The target was the TNase-like domain of Staphylococcal nuclease domain-containing protein 1 from Schizosaccharomyces pombe.

Target sequence: QYVSSMIKYAQSGDSFNILIKDNAKKITEKQFSLAYVECPRFRREGDEPFAFEAQEFSRRLVVGRPASVSTLYVIPTSKREYGRIRTSEFDLAESLLREGLAKLRPEATRNEGTSENSYFVSLEEAQDHAQQYKLGIWGP

Starting minibinder sequence: MKELAWIIRLYELIGELAEEAFKADDPEIEKRLAEIYKEYQAIDPEYTANYYAEDQEEANKGTRKKAEKLMKKIEALIEEIKKLLQ

Structure prediction before any mutation:
């Protein structure tokens, strides 16, 4: 069981290296992704629009600062963990969506698109805000 | 576009310092980390404002100088914390 966590480095707006401290005070480093959302990608032959802005947004908000990390699922083949990064003030995925710096993954919408998942509903509302105000990815 | 090597180094050092501070779990180190982070937050917007500039190196000449001074402070603090953790 984790005692605390920290974000060491943002590889993109939605991908991180994190540090986890367990009950024995042992620290391990893991790769970690935000669940349900995807930020614009950095690509060798040309970045998707807003890839840098998403990375910078996440980097400024969470790297080197107190943050809560919780895992929602793990991809069996790669062992990559997906979940939430939160501070006392915000949920990072929700903040990215609200600014138009991420999108909900299509499969997440298909699988979670009911009001019964209140967290997913809050993410949908954040994305709706960005779409309404034509922010970031949703702009001209 | 590609980030400049010196800013990538700064981000890596911030992460390394955060790791050492995380290990130390010491209020005085956390206070010093907060001071470093405040300087970092003054530099980072200058860099990001020039990300799309035609000549990033020239646009960031002054910013790079600030970043290099900060990196030396970070490196020194990292070494100090490592000695304390022995």
């Amino acid at each position: 069981q984790y005692v605390s966590s920290m974000i060491k480095y943002a590889q993109s707006g939605d991908s991180f290296n994190i540090l986890i401290k367990d009950n024995a005070k042992k620290i391990t480093e893991k790769q970690f992704s935000l669940a349900y959302v995807e930020c614009p990608r950095f690509r060798r032959e040309g970045d998707e629009p807003f890839a840098f802005e998403a990375q910078e947004f996440s980097r400024r908000l969470v790297v080197g600062r107190p943050a809560s990390v919780s895992t929602l699922y793990v991809i069996p083949t790669s062992k990559r963990e997906y979940g939430r990064i939160r501070t006392s003030e915000f949920d990072l995925a929700e903040s990215l969506l609200r600014e138009g710096l991420a999108k909900l993954r299509p499969e997440a919408t298909r699988n979670e698109g009911t009001s019964e998942n209140s967290y997913f509903v809050s993410l949908e509302e954040a994305q709706d805000h960005a779409q309404q105000y034509k922010l970031g990815i949703w702009g001209p | 576009m590609k980030e400049l090597a010196w800013i990538i180094r700064l981000y890596e050092l911030i992460g390394e310092l955060a790791e050492e501070a995380f290990k130390a779990d010491d209020p005085e180190i956390e206070k010093r980390l907060a001071e470093i982070y405040k300087e970092y937050q003054a530099i980072d917007p200058e860099y990001t404002a020039n990300y799309y500039a035609e000549d990033q190196e020239e646009a960031n000449k002054g910013t790079r100088k600030k970043a290099e001074k900060l990196m030396k402070k970070i490196e020194a603090l990292i070494e100090e914390i490592k000695k304390l953790l022995q």

All structures and binding effects described here were computed, not measured.

## Variant 1

With E3R+A18V+Y40E in place, the binder was predicted to far outperform the start, and it became the working design. In the binder's N-terminal loop, Glu3 had formed a salt bridge with target Arg59; Arg3 instead lay against target Phe42 and Phe52 and hydrogen-bonded to Gln55. Glu40, on helix 2, took over the bridge to Arg59, which the tyrosine had only grazed. On helix 1, Val18 reached target Gly64 as well as Met6. The binder plausibly gained by covering more nonpolar surface while keeping Arg59 paired, though no single mutation can be credited.

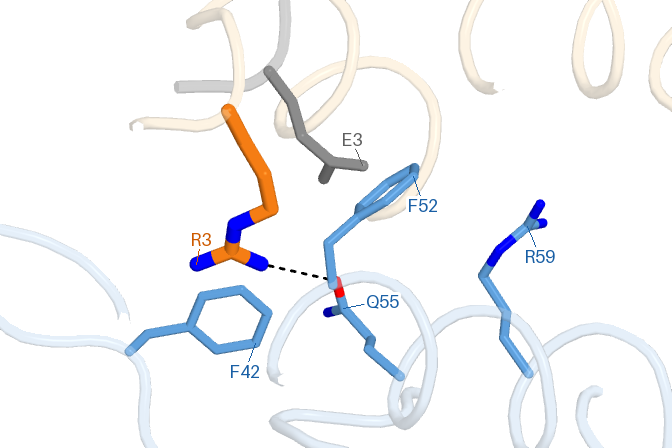
E3R, with the old side chain gray, the new one orange, and target Phe42, Phe52, Gln55 and Arg59 blue. These views use one predicted model apiece and draw its polar contacts as dashes; the text goes by what most predictions agree on, which may be fewer bonds.

## Variant 2

For M1K+R3V+E19H, predicted affinity was similar to the working design's, so the mutations were set aside. Binder Val3 kept both target phenylalanines but lost the bond to Gln55, hinting that nonpolar contact mattered more there. Binder His19 replaced a salt bridge to target Lys8 with a hydrogen bond, and binder Lys1 bonded backbone to backbone with target Asp47.

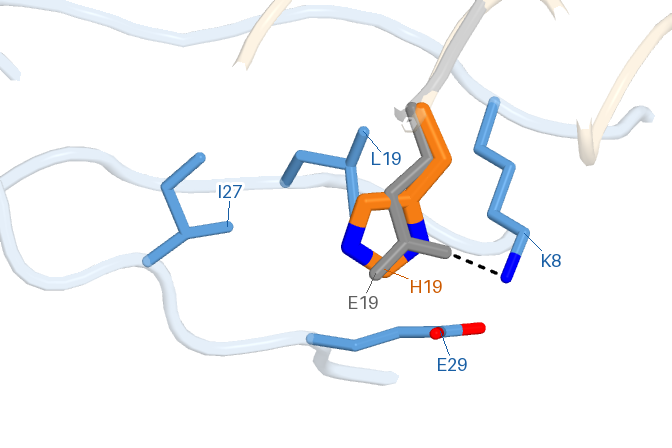
E19H beside target Lys8, Leu19, Ile27 and Glu29.

## Variant 3

The change K2Q+K23Y+T48V was modelled as neutral for binding and was not kept. Binder Lys2 had paired with target Asp47 and bonded to the backbone of Arg43 and Arg44; glutamine retained only the Arg44 bond. Binder Tyr23 rested on target Ile27 as the lysine had, while Val48 added contact with target Glu56.

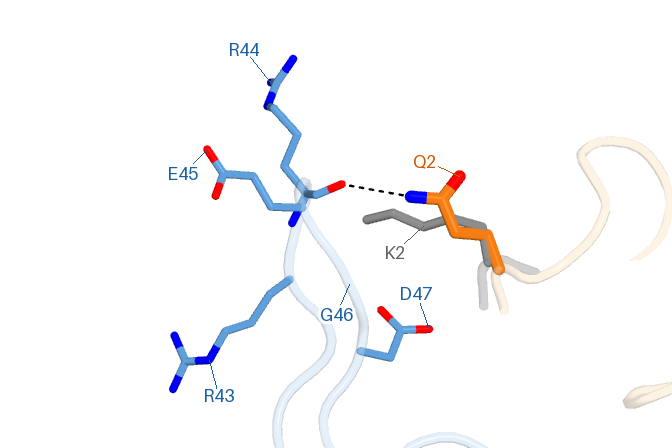
K2Q at the target loop from Arg43 to Asp47.

## Variant 4

Predicted binding held steady with Y11Q+L33K, and the working design stood. On binder helix 1, Gln11 preserved the tyrosine's hydrogen bond to target Glu56 and added one to Gln55. Binder Lys33 reached the backbone of target Gly64. Losses elsewhere, including binder Lys2's salt bridge, may have offset these gains.

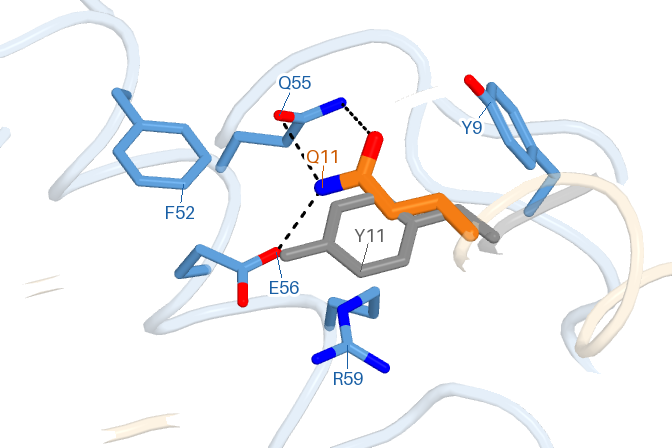
Y11Q among target Tyr9, Phe52, Gln55, Glu56 and Arg59.

## Variant 5

Carrying E19L+Y37L+Q41I, the binder matched the working design in the predictions and did not replace it. Binder position 19 lost both its salt bridge to target Lys8 and its like-charge proximity to Glu29, possibly an even trade. Binder Leu37 exchanged a hydrogen bond to the target's Val63 backbone for contact with Gly64 and Arg65, while Ile41 remained peripheral.

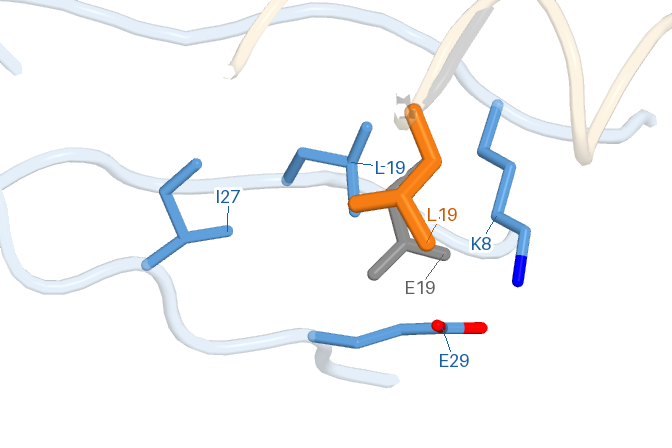
E19L near target Lys8, Leu19, Ile27 and Glu29.

## Variant 6

Computed affinity for K2D+E19Y+Y52R was similar to that of the working design, which stayed. Binder Asp2 gave up the lysine's hold on the target loop and put a negative charge near target Asp47. Perhaps in compensation, binder Arg52 turned a hydrogen bond with target Glu53 into a salt bridge, and Tyr19 lay across target Leu19 and Ile27.

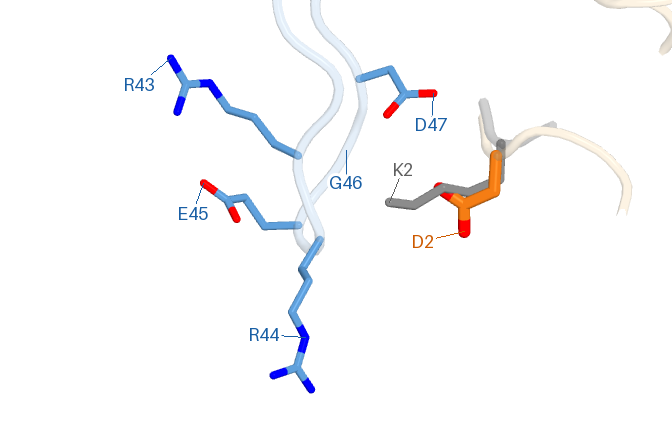
K2D beside target residues Arg43 through Asp47.

## Variant 7

The combination I8W+F22W+Y51I was predicted to destabilize binding and was dropped. Binder Phe22 had sat against target Ser5, Met6, Leu19, Lys21 and Ile27. Tryptophan spread further over these strands but lost the backbone hydrogen bond with Lys21. Binder Trp8 reached target Phe42 and Gln55 while Arg3 lost Phe42, and Ile51 kept target Phe52 but not the tyrosine's bond to Asp47. The larger rings may have disturbed existing contacts, but the cause was not isolated.

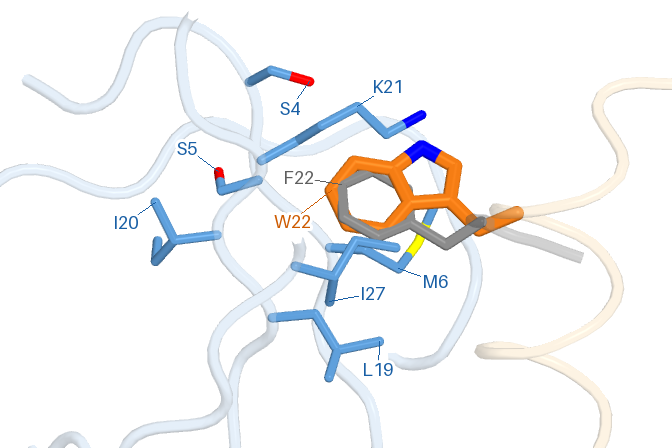
F22W against target Ser4 to Met6, Leu19 to Lys21, and Ile27.

## Variant 8

Predicted binding improved with D44S+P45E+T48S, and this variant became the working design. All three helix 2 mutations converged on target Arg60. Binder Asp44 had bridged target Arg59 and Arg60 but sat near the like charge of Glu56; serine hydrogen-bonded to both arginines without that repulsion. Binder Glu45 formed a salt bridge with Arg60 where proline had made no lasting contact, and Ser48 added a hydrogen bond to it. Fuller engagement of this arginine probably helped.

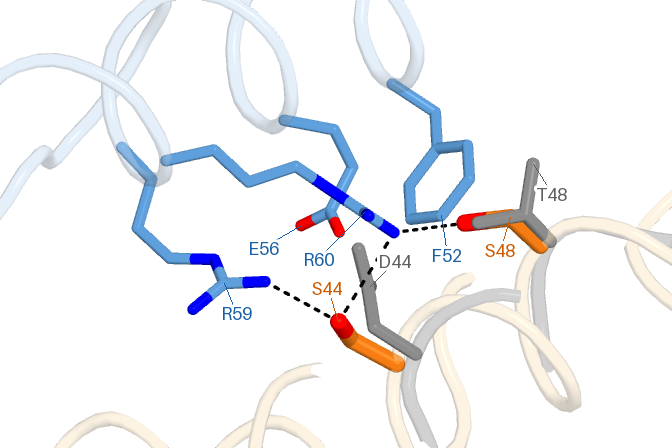
D44S+T48S with target Phe52, Glu56, Arg59 and Arg60.

## Variant 9

With Y11Q+E19L+L33K, the binder was predicted to match the new working design and was not taken forward. Binder Gln11 swapped a hydrogen bond to target Arg59 for one to Gln55. Binder Leu19 traded the bridge to target Lys8 for nonpolar contact with Ile27, and Lys33 again found the backbone of target Gly64.

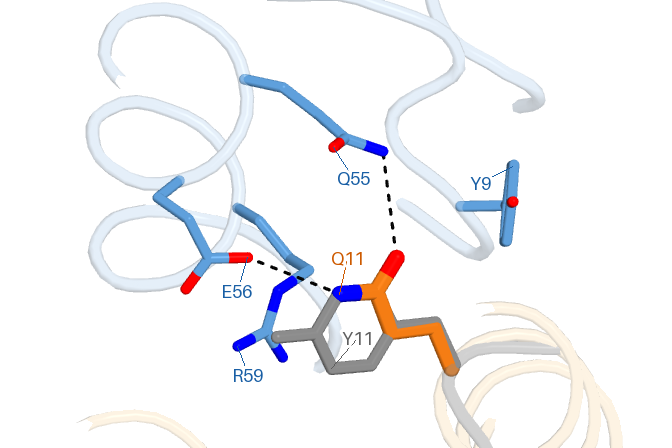
Y11Q beside target Tyr9, Gln55, Glu56 and Arg59.

## Variant 10

Expected affinity for Y11Q+Q41I was about that of the working design, which remained in place. Binder Gln11 bonded to target Gln55 and Glu56, and Ile41 settled against target Arg60. Binder Glu40 gained a bridge to Arg60 while Ser44 lost part of its bonding to the arginines, suggesting that contacts had merely been redistributed.

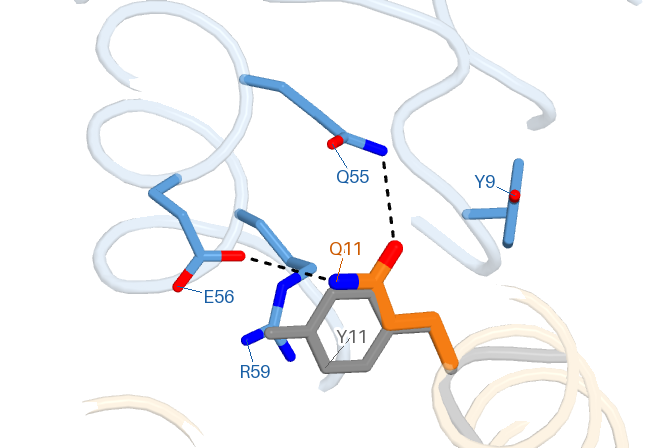
Y11Q and the target's Tyr9, Gln55, Glu56 and Arg59.

## Variant 11

The change Y37L+S44D+A59P was computed to be neutral and was not adopted. Binder Leu37 added contact with target Arg65, while Pro59, in binder helix 3, made no consistent contact. Restoring binder Asp44 brought back the bridges to target Arg59 and Arg60, along with the proximity to Glu56. That argued against the serine alone explaining variant 8.

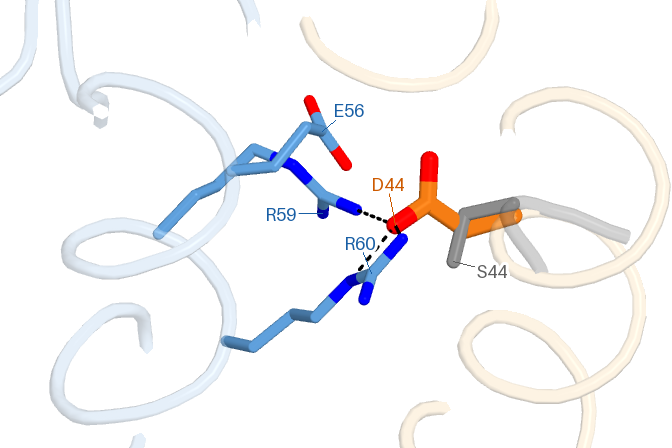
S44D near target Glu56, Arg59 and Arg60.

## Variant 12

Predicted binding worsened sharply with F22P+Y47N+Y51L, and the variant was discarded. Binder Pro22 held none of the phenylalanine's contacts with the target strands, and proline also tends to disrupt helices. Binder Asn47 and Leu51 largely withdrew from target Phe52, where both tyrosines had rested. Stripping two hydrophobic patches at once likely explained the size of the loss.

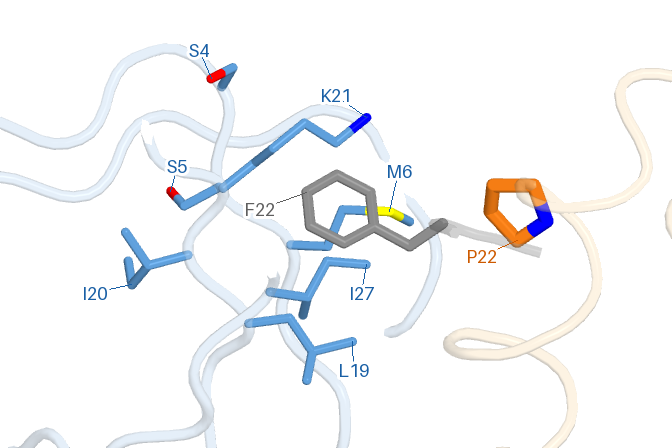
F22P opposite target Ser4 to Met6, Leu19 to Lys21, and Ile27.

## Variant 13

With G15E+E16D in helix 1, the modelled binder was level with the working design, which was retained. Binder Glu15 lay against target Lys8 and Tyr9, where glycine had offered almost nothing, but the shorter Asp16 lost the salt bridge to Lys8. The two effects may have cancelled.

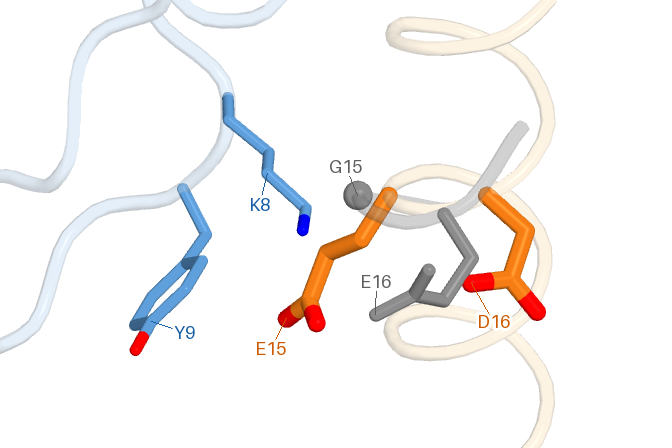
G15E+E16D beside target Lys8 and Tyr9.

## Variant 14

For E19W+F22Q+E45Y, predicted affinity was far lower than the working design's, and the mutations were rejected. Binder Gln22 kept the backbone bond with target Lys21 but lost Ser5 and Leu19, placing a polar amide on a largely nonpolar patch. Binder Trp19 and Tyr45 still touched the target but gave up salt bridges to its Lys8 and Arg60, respectively. Since position 19 had tolerated other replacements, positions 22 and 45 were the likelier causes.

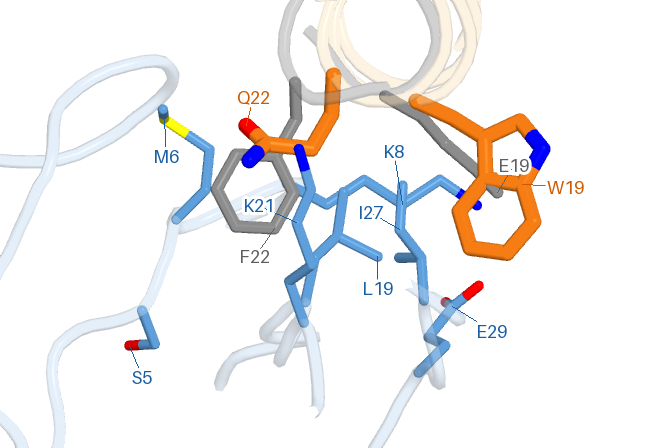
F22Q+E19W with target Ser5, Met6, Lys8, Leu19, Lys21, Ile27 and Glu29.

## Variant 15

The set R3Y+F22L+E40Y was predicted to be neutral for binding, leaving the working design unchanged. Binder Leu22 preserved most of the phenylalanine's contacts, suggesting that an aliphatic side chain could serve. Binder Tyr3 covered target Phe42 and Phe52 and bonded to Gln55 and Glu56. Binder Tyr40 replaced the salt bridge with hydrogen bonds to the backbone of target Arg59 and Val63.

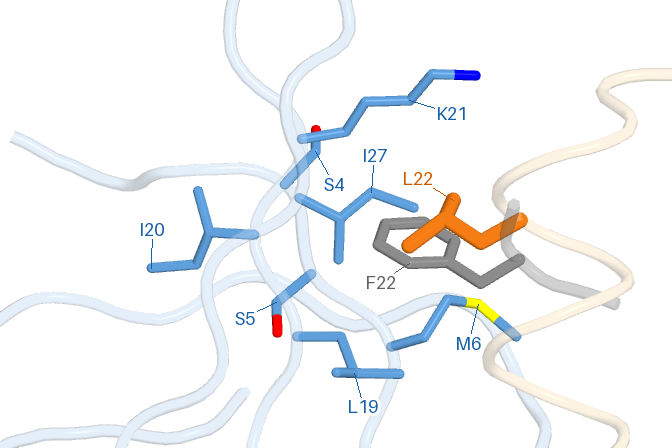
F22L against target Ser4 to Met6, Leu19 to Lys21, and Ile27.

## Variant 16

Predicted binding improved slightly with Y11Q+Y37L, and both mutations were kept. Binder Gln11 still bonded to target Glu56 and leaned on Arg59, though without the tyrosine's hydrogen bond to that arginine. Binder Leu37 touched target Arg65 as well as Gly64. Each mutation had appeared in neutral variants, and the contacts did not clearly explain this small gain.

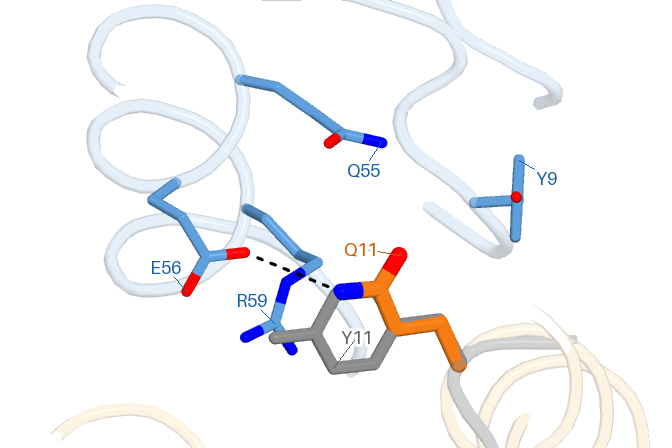
Y11Q facing target Tyr9, Gln55, Glu56 and Arg59.

## The final design

Variant 16 was the best overall and was predicted to bind far better than the start. It carried E3R+Y11Q+A18V+Y37L+Y40E+D44S+P45E+T48S.

Final sequence: MKRLAWIIRLQELIGELVEEAFKADDPEIEKRLAEILKEEQAISEEYSANYYAEDQEEANKGTRKKAEKLMKKIEALIEEIKKLLQ

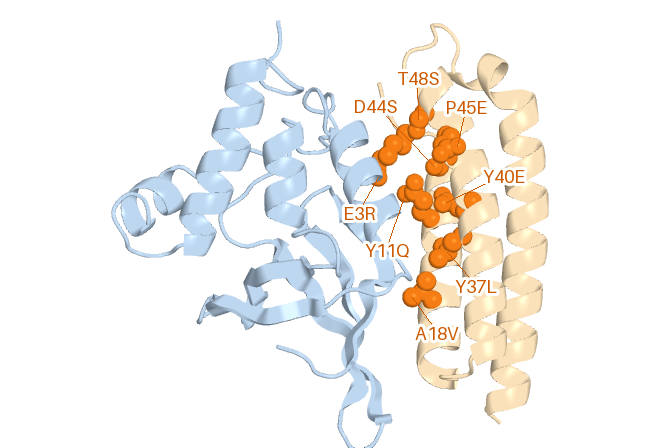
The final complex, with the target pale blue, the binder pale orange, and side chains that differ from the start as orange spheres.

## What the target wants

The predictions favored covering two hydrophobic patches. Target Met6, Leu19 and Ile27 suited phenylalanine or leucine at binder position 22, with binder Val18 alongside. Target Phe42 and Phe52 accepted arginine, valine or tyrosine at binder position 3, while binder Tyr47 and Tyr51 also covered Phe52.

For target Arg59 and Arg60, the favored partners were acidic and small hydroxyl-bearing side chains on binder helix 2: Glu40, Ser44, Glu45 and Ser48. None was tested alone, and the Glu45 bridge was not among the final design's contacts. Binder Gln11 with Leu37 added a slight predicted advantage, while positions 2 and 19 tolerated varied chemistry.

The predictions disfavored combinations that put proline, glutamine or tryptophan at binder position 22, although these also removed Tyr51 or Glu45, among other changes. They favored keeping both patches covered and both arginines partnered, as extra contacts elsewhere seldom improved predicted binding.